# Mutating a minibinder against a bacterial PAS fold-containing protein

The target was a bacterial PAS fold-containing protein.

Target sequence: MSNDSIVRYRIDAEDNISFVDEGWFRFAEENDGTELMRPELLGQSLWDSITDPETCQIYQKIVSRVRQGKLARFNLRCDGPENRRWLEMKISAAPDGSVEFESRTIRVEDREPMALLSRKVPRSTDLLRICAWCNRMDVGFGFNDWIEVEDATQRLQLFELERLPQLTHGICEDCLESMTDTMDEMDA

Starting binder: SKIKEFYKRILEKLRKEEDKKAAKEIYELAKKGDFEAAKKYMEDYVERTGAYQLFWRFMVDKFIKLN

Folding the sequences together gives this model.
Amino acid sequence: MSNDSIVRYRIDAEDNISFVDEGWFRFAEENDGTELMRPELLGQSLWDSITDPETCQIYQKIVSRVRQGKLARFNLRCDGPENRRWLEMKISAAPDGSVEFESRTIRVEDREPMALLSRKVPRSTDLLRICAWCNRMDVGFGFNDWIEVEDATQRLQLFELERLPQLTHGICEDCLESMTDTMDEMDA
Amino acid sequence: SKIKEFYKRILEKLRKEEDKKAAKEIYELAKKGDFEAAKKYMEDYVERTGAYQLFWRFMVDKFIKLN
């Protein structure tokens, strides 16, 4: 019976971040995300914090549905260098048009440290895509081959590099289909 | 053919004419079965130009696998 970390945040009717809870700061601190602890975050558009256009578009479509009275629920990965983490996201709206995001850590598995996921490892200017939803790595370079970080490290022989590629978010075909199904279920 | 179809998709991803020329040379070498020459050409190209090593290794490996 694990139920440990819940993170809540809200956007107002104009999609500006209006509230973050103590769990938000705790999660940011535990995941080496000190930039997320700035008070300036409040009042900024949520969409400015989502750099991947496809991910941003999916969330905008979900928020639109939630404001129509629908409830969104889906799972995602948010791995750290030393663990796999499964999160459950729930999204709902209040009558005033504000929207609450609640993420809950539902499972954590320890694993060997993955330098590819560490913010402290030197990076080159090359980019490697990581799926924002399942955290698989794009080793197909756009030819639809996404695998777990442990397997990607071996496949790409990353231990041979002086500097690792930077990670940039994308969405794999499986997660795009899954999120499309989620939205279809919301519309049923 | 599968190797030719993959090559066409590679050309759609590449923007620089220099990259397209290098990909063509590698494709032709791999198609002839000159796999070591294809790898050598790729290695020299990446070193000379700073092209994205992981992508170019993926491309060469795929050309060889599909031959």
């Amino acid at each position: 019976m694990s139920n440990d970390s819940i993170v809540r945040y809200r956007i107002d009717a104009e999609d500006n971040i209006s509230f973050v809870d103590e769990g938000w700061f705790r999660f940011a601190e535990e995941n080496d995300g000190t930039e997320l602890m700035r008070p300036e975050l409040l009042g900024q558009s949520l969409w400015d914090s989502i750099t991947d256009p496809e991910t941003c578009q999916i969330y905008q479509k979900i928020v639109s549905r939630v404001r129509q009275g629908k409830l969104a629920r889906f799972n995602l990965r948010c791995d750290g260098p030393e663990n796999r983490r499964w999160l459950e996201m729930k999204i709902s709206a209040a009558p005033d048009g504000s929207v609450e995001f609640e993420s809950r850590t539902i499972r954590v598995e320890d694993r060997e440290p993955m330098a590819l996921l560490s913010r402290k490892v030197p990076r080159s200017t090359d980019l490697l895509r990581i799926c924002a939803w399942c955290n698989r790595m794009d080793v197909g370079f756009g030819f639809n081959d996404w695998i777990e970080v442990e397997d990607a490290t071996q496949r790409l022989q990353l231990f041979e590099l002086e500097r690792l590629p930077q990670l940039t978010h994308g969405i794999c075909e499986d997660c795009l289909e899954s999120m499309t199904d989620t939205m279809d279920e919301m519309d049923a | 053919s599968k190797i030719k179809e993959f090559y066409k998709r590679i050309l759609e991803k590449l923007r620089k004419e220099e990259d397209k020329k290098a990909a063509k040379e590698i494709y032709e070498l791999a198609k002839k079965g000159d796999f070591e020459a294809a790898k050598k050409y790729m290695e020299d190209y990446v070193e000379r130009t700073g092209a994205y090593q992981l992508f170019w290794r993926f491309m060469v490996d795929k050309f060889i696998k599909l031959n």

All structures and binding changes described here were predicted computationally, not measured.

## Tyrosine for Phe6, glutamine for Arg57

The first mutant put tyrosine in place of Phe6 and glutamine in place of Arg57 in the starting binder, its parent. Phe6, in helix 1, lay against target Phe143; Arg57, in helix 4, hydrogen-bonded to target Gln157 and formed a salt bridge with Glu160. Predicted binding went sharply downward. No reliable complex emerged, and neither mutation could be singled out.

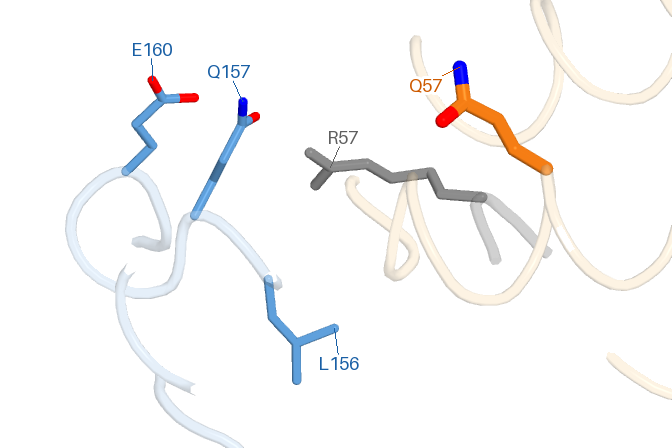
Glutamine in place of Arg57, with the old side chain gray, the new one orange, and target Leu156, Gln157 and Glu160 blue. Only one of the repeated predictions is pictured each time, with dashes for its possible hydrogen bonds; the text goes by what most predictions agree on, which may be fewer bonds.

## Valine for Leu54, leucine for Phe55

Helix 4 received valine in place of Leu54 and leucine in place of Phe55. Both originals touched target Phe141, and Leu54 also reached target Leu156, Leu158, Leu161 and Pro165. This mutant was predicted to bind about as strongly as the parent, which was retained. Both replacements still met Phe141, and valine kept Leu156, apparently enough hydrophobic contact even though binder Ile10 left target Phe143.

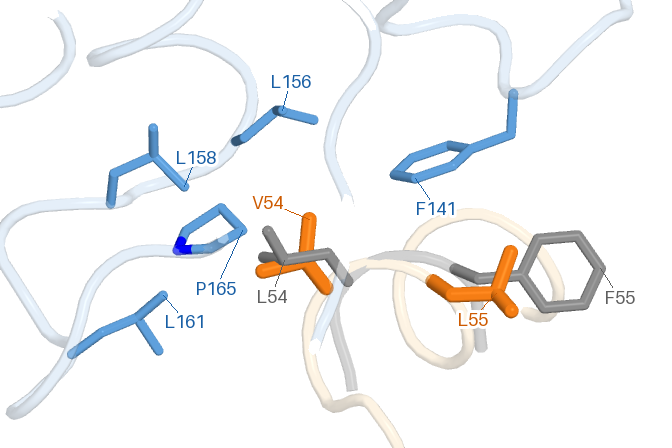
Valine and leucine in place of Leu54 and Phe55, with target Phe141, Leu156, Leu158, Leu161 and Pro165.

## Histidine for Arg57

Histidine went in place of Arg57, the partner of target Gln157 and Glu160. The modelled binder held on far more loosely than the parent. It had no dependable placement, perhaps because the shorter, mostly neutral histidine lacked arginine's reach and charge.

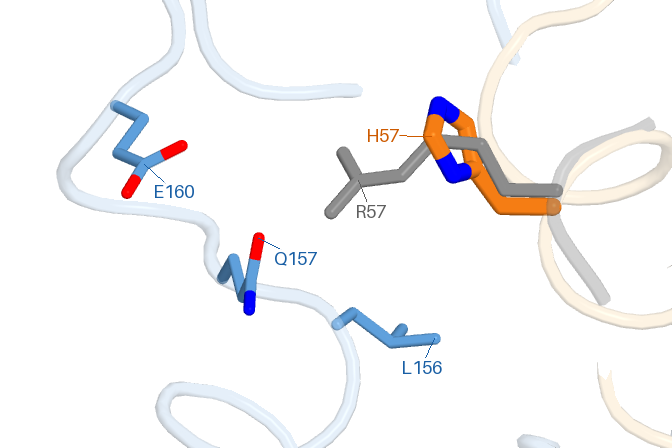
Histidine in place of Arg57, with target Leu156, Gln157 and Glu160.

## Methionine for Leu54

Methionine went in place of Leu54, amid the target's hydrophobic patch. This seemed to hurt predicted binding. Methionine kept target Leu156, Leu161 and Pro165 but lost Phe141 and Leu158. Since valine had also lost Leu158, I suspected that Phe141 mattered more.

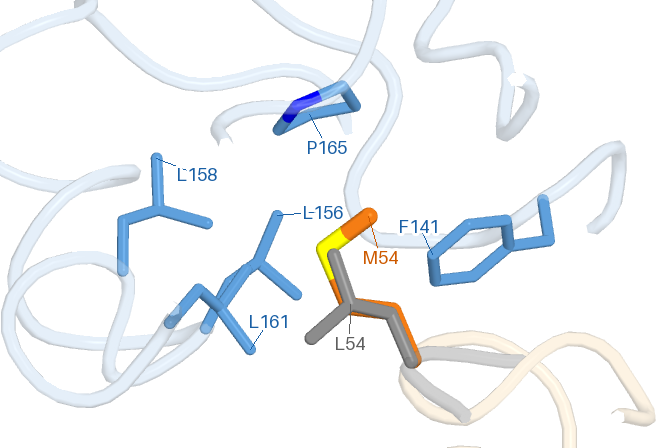
Methionine in place of Leu54, with target Phe141, Leu156, Leu158, Leu161 and Pro165.

## Tryptophan for Arg9

Helix 1 took tryptophan in place of Arg9, which rested on target Phe143. Binding was predicted to be much poorer. The complex became uncertain; possibly the rigid indole could not fit where a flexible arginine had lain.

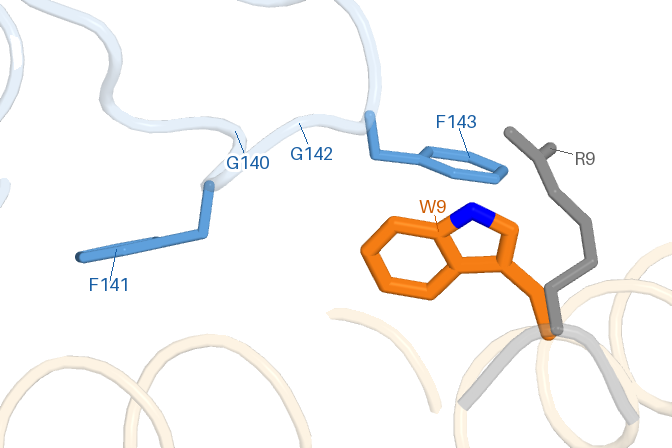
Tryptophan in place of Arg9, with target Gly140 through Phe143.

## Glutamate for Asp34, proline for Tyr52

Two loop positions changed, with glutamate in place of Asp34 and proline in place of Tyr52. Asp34 had no lasting target contact, whereas Tyr52 touched target Asp126, Leu127 and Phe141 and hydrogen-bonded to the Leu127 backbone. The computed interaction was favoured, and this mutant became the parent.

Glu34 stayed off the interface and Pro52 only grazed Asp126, but the backbones of binder Gln53 and Leu54 now hydrogen-bonded to Asp126, and Leu54 also leaned against it. Binder Arg57 lost its salt bridge. The start of helix 4 may have settled better against the target, though neither mutation was tested alone.

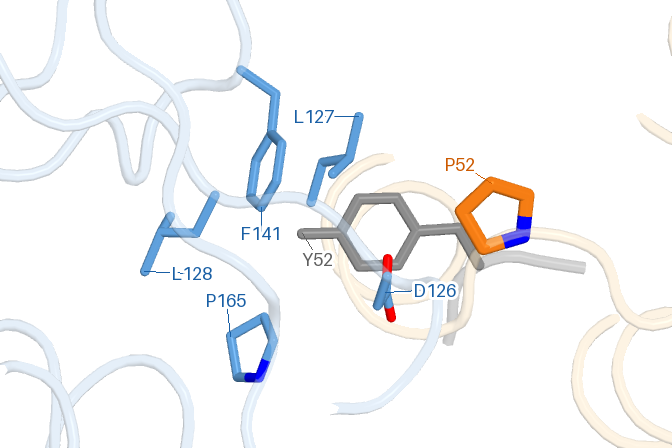
Proline in place of Tyr52, with target Asp126, Leu127 and Phe141.

## Leucine for Arg57

Leucine went in place of Arg57, which now only brushed target Leu156, Gln157 and Leu161. Predicted binding fell steeply. Leucine found no steady partner, but the loss of such light contacts hardly explained the size of the drop.

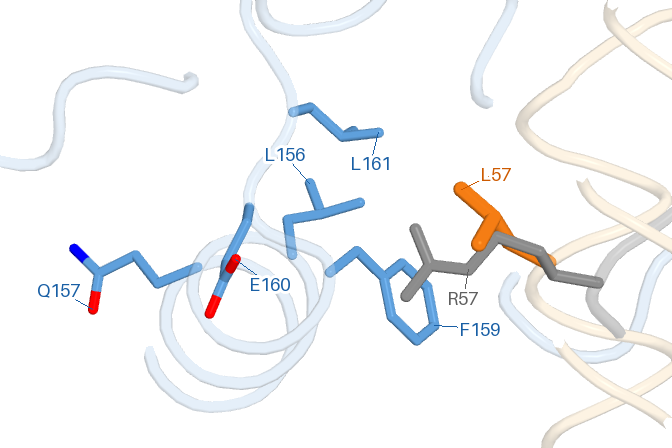
Leucine in place of Arg57, with target Leu156, Gln157, Glu160 and Leu161.

## Valine for Ile10 and Ala30

Valine went in place of both Ile10, which touched target Phe143 from helix 1, and Ala30, off the interface in helix 2. Computed binding roughly matched that of the parent, which stayed. Val30 made no steady contact and Val10 only skimmed Phe143, suggesting some tolerance for a smaller hydrophobic residue at position 10.

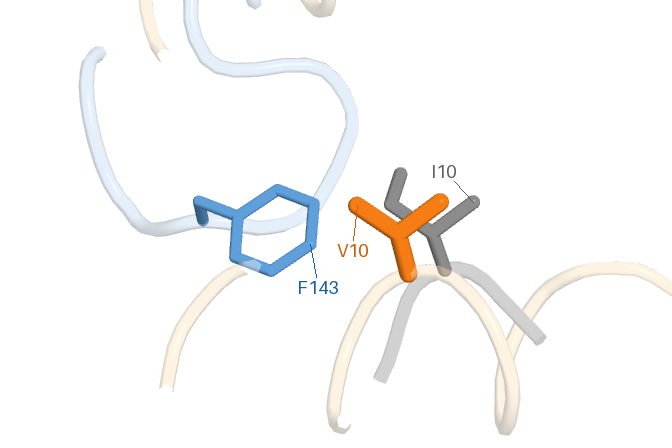
Valine in place of Ile10, with target Phe143.

## Isoleucine for Pro52, glutamate for Arg57

This mutant had isoleucine in place of Pro52 and glutamate in place of Arg57, residues in light contact with target Asp126 and the Gln157 region, respectively. Its predicted grip was far looser than the parent's. No trustworthy arrangement was found. Repulsion between the new glutamate and target Glu160 was plausible, but isoleucine could also have contributed.

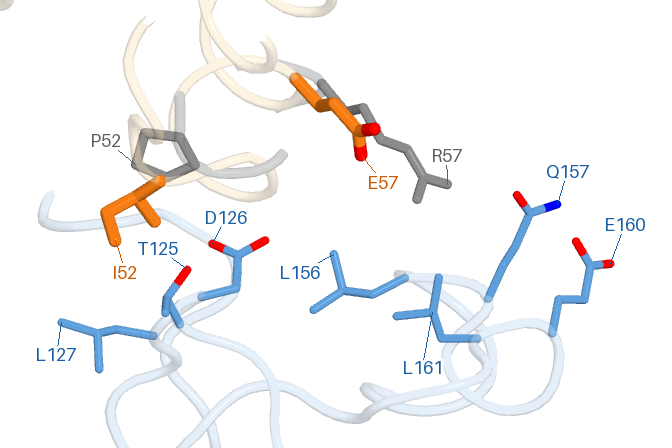
Isoleucine and glutamate in place of Pro52 and Arg57, with target Asp126, Gln157 and Glu160.

## Phenylalanine for Leu54, asparagine for Arg57

Phenylalanine went in place of Leu54, which spanned target Asp126 and the hydrophobic patch, and asparagine in place of Arg57, beside target Gln157. The pair appeared to damage modelled binding badly. The binder could not be placed reliably; crowding by the ring, asparagine's short reach, or both may have been responsible.

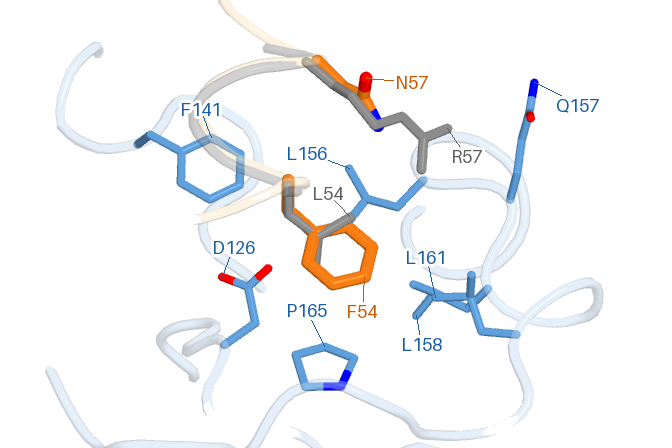
Phenylalanine and asparagine in place of Leu54 and Arg57, with target Asp126, Phe141, Leu156 and Gln157.

## Valine for Phe6 and Phe58

Valine went in place of Phe6 and of Phe58. Both rings touched target Phe143, and Phe58, in helix 4, also covered target Gly140 and Phe141. Binding was expected to be poorer. Val6 still reached Phe143, but Val58 kept only Phe141. New contacts from binder Arg9, Leu54 and Lys62 to target Gly142, Leu161 and Phe143, respectively, apparently failed to make up for the lost aromatic surface.

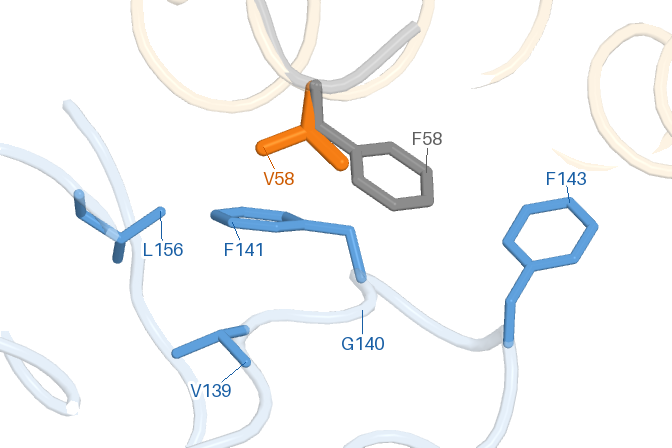
Valine in place of Phe58, with target Gly140, Phe141 and Phe143.

## Tryptophan for Phe6, glutamate for Ile10

Tryptophan in place of Phe6 and glutamate in place of Ile10 altered two neighbours of target Phe143. The predicted interaction was strongly disfavoured. With no convincing complex to inspect, I could only infer that extra bulk, or a charge beside the target's ring, was costly.

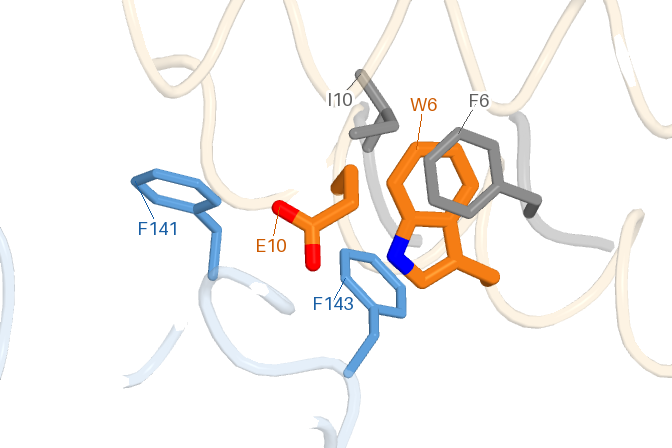
Tryptophan and glutamate in place of Phe6 and Ile10, laid onto the parent's pose, with target Phe141 and Phe143.

## Tyrosine for Gln53, alanine for Lys65

Helix 4 received tyrosine in place of Gln53, whose backbone bonded to target Asp126, and alanine in place of Lys65, which had no stable target contact. Predicted binding moved upward, and this mutant became the parent. Tyr53 kept the hydrogen bond and added contact with target Leu161, while Ala65 stayed clear. The extra hydrophobic packing was the likelier cause, although the mutations were not separated.

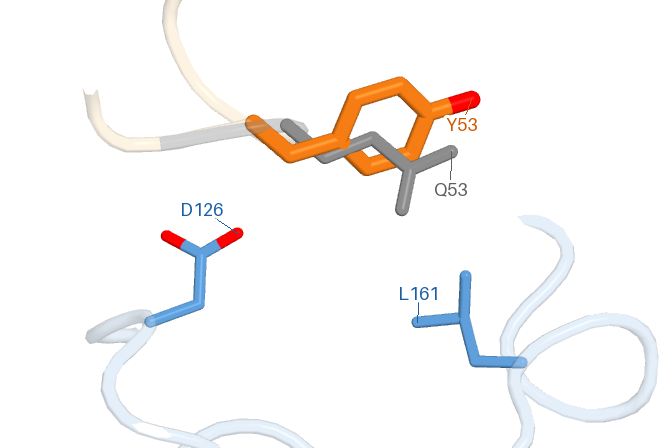
Tyrosine in place of Gln53, with target Asp126 and Leu161.

## Tyrosine for Phe6, isoleucine for Phe58

Tyrosine went in place of Phe6 and isoleucine in place of Phe58, the two rings against the target's Phe143 loop. This binder was computed to bind far more weakly than the parent. Its position was unresolved; burying a hydroxyl or losing a flat ring could each have disturbed the packing.

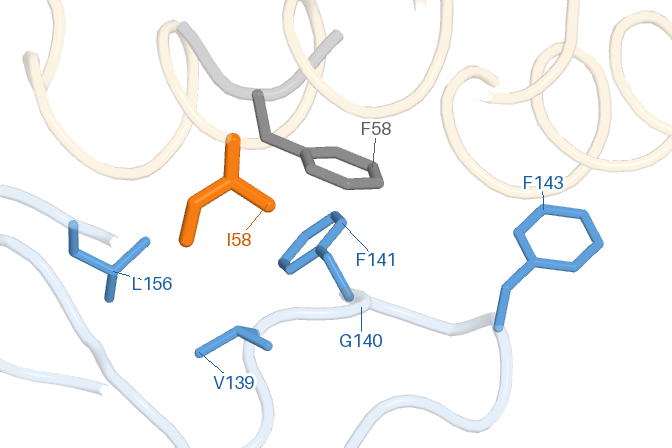
Isoleucine in place of Phe58, with target Gly140, Phe141 and Phe143.

## Arginine for Leu54

Arginine went in place of Leu54, which bonded to target Asp126 through its backbone and nestled against Asp126, Phe141 and Pro165. The modelled hold was far looser than the parent's. No clear binding mode remained, probably because a long, charged side chain suited this largely nonpolar patch poorly.

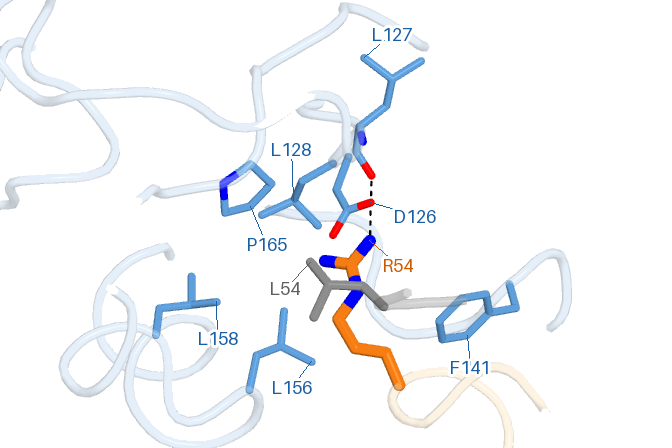
Arginine in place of Leu54, with target Asp126, Phe141 and Pro165.

## Lysine for Tyr53 and Arg57

Lysine went in place of both Tyr53, which lay on target Leu161, and Arg57, now hydrogen-bonded to the backbone of target Leu156. This seemed to weaken predicted binding. Lys53 kept the backbone bond to target Asp126 but lost Leu161, and Lys57 merely grazed target Gln157. Positive charge alone apparently could not reproduce arginine's hydrogen bonding, though either loss could have explained the outcome.

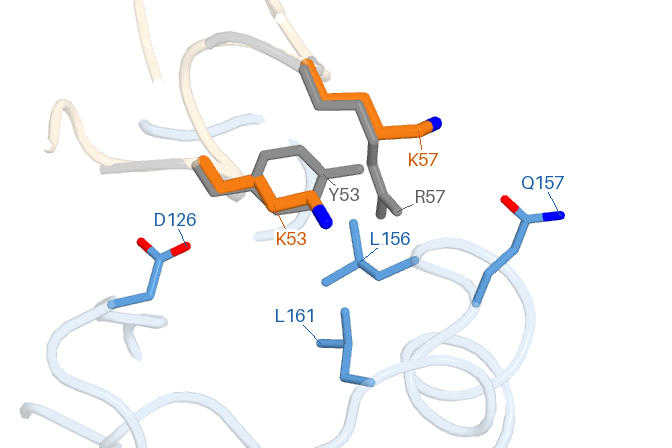
Lysines in place of Tyr53 and Arg57, with target Asp126, Leu156, Gln157 and Leu161.

## Tyrosine for Pro52

Tyrosine in place of Pro52, which scarcely met target Asp126, restored the starting residue. Binding was predicted to be better, making this mutant the parent. The ring lay against target Asp126 and Leu127, probably burying more surface. Proline was therefore unnecessary in this background, despite its presence in an earlier gain.

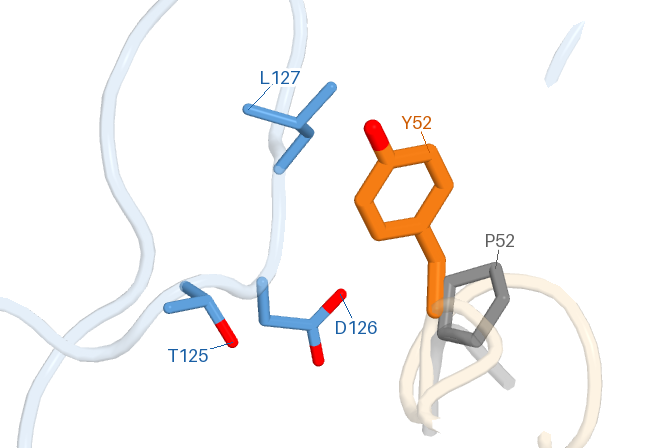
Tyrosine in place of Pro52, with target Thr125, Asp126 and Leu127.

## Tyrosine for Phe6, leucine for Tyr52

Tyrosine went in place of Phe6, on target Phe143, and leucine in place of Tyr52, on target Asp126 and Leu127. The computed interaction was heavily disfavoured. Both replacements kept those partners, but binder Phe58 lost Phe143. The added hydroxyl may have disturbed that aromatic cluster, although the contacts explained little of so large a drop.

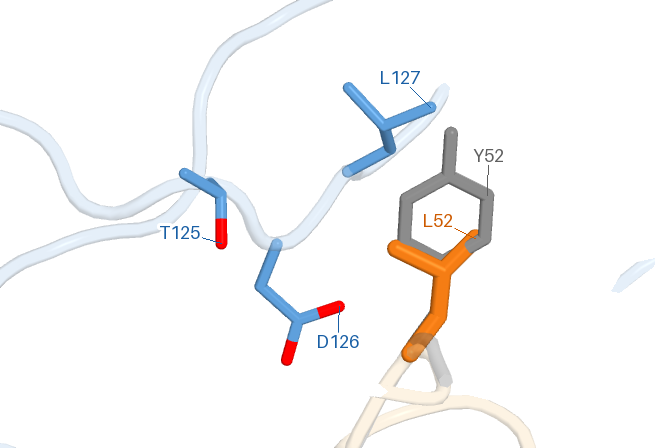
Leucine in place of Tyr52, with target Thr125, Asp126 and Leu127.

## The best design and what the target wanted

The best design carried glutamate in place of Asp34, tyrosine in place of Gln53 and alanine in place of Lys65, with Tyr52 restored. It was predicted to bind far better than the starting binder, through a confidently modelled interface.

Final binder: SKIKEFYKRILEKLRKEEDKKAAKEIYELAKKGEFEAAKKYMEDYVERTGAYYLFWRFMVDKFIALN

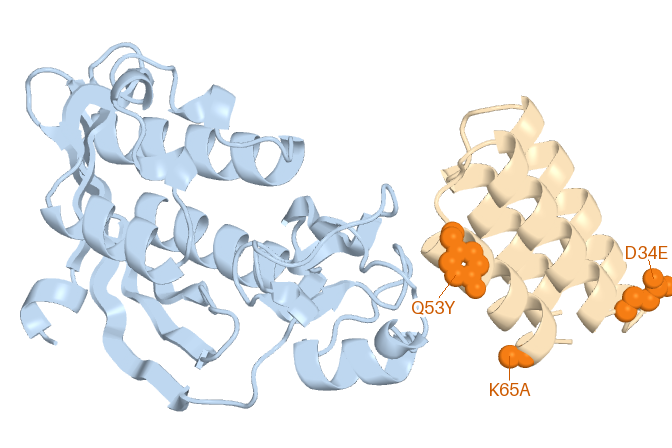
The final complex, with the target pale blue, the binder pale orange and side chains that differ from the start as orange spheres.

The predictions favoured a largely hydrophobic cradle around the target's Gly140 to Phe143 loop. Binder Phe6, Arg9, Ile10 and Lys13 gathered around target Phe143, with Lys13 also bonding to the Gly142 backbone. Binder Leu54 and Phe55 covered target Phe141, and Phe58 touched both target rings. Smaller hydrophobic residues were tolerated at binder positions 10, 54 and 55. Tryptophan at 9 and methionine or arginine at 54 were disfavoured, as was every mutant altering Phe6 or Phe58, though neither was changed alone.

Around that core, the predictions favoured tyrosine over proline at binder position 52, backbone hydrogen bonds from 53 and 54 to target Asp126, and probably an aromatic ring at 53 against target Leu161. At 57 they favoured the long, hydrogen-bonding side chain of arginine. Its contacts sometimes looked slight, yet every mutant that replaced it was predicted to bind more weakly.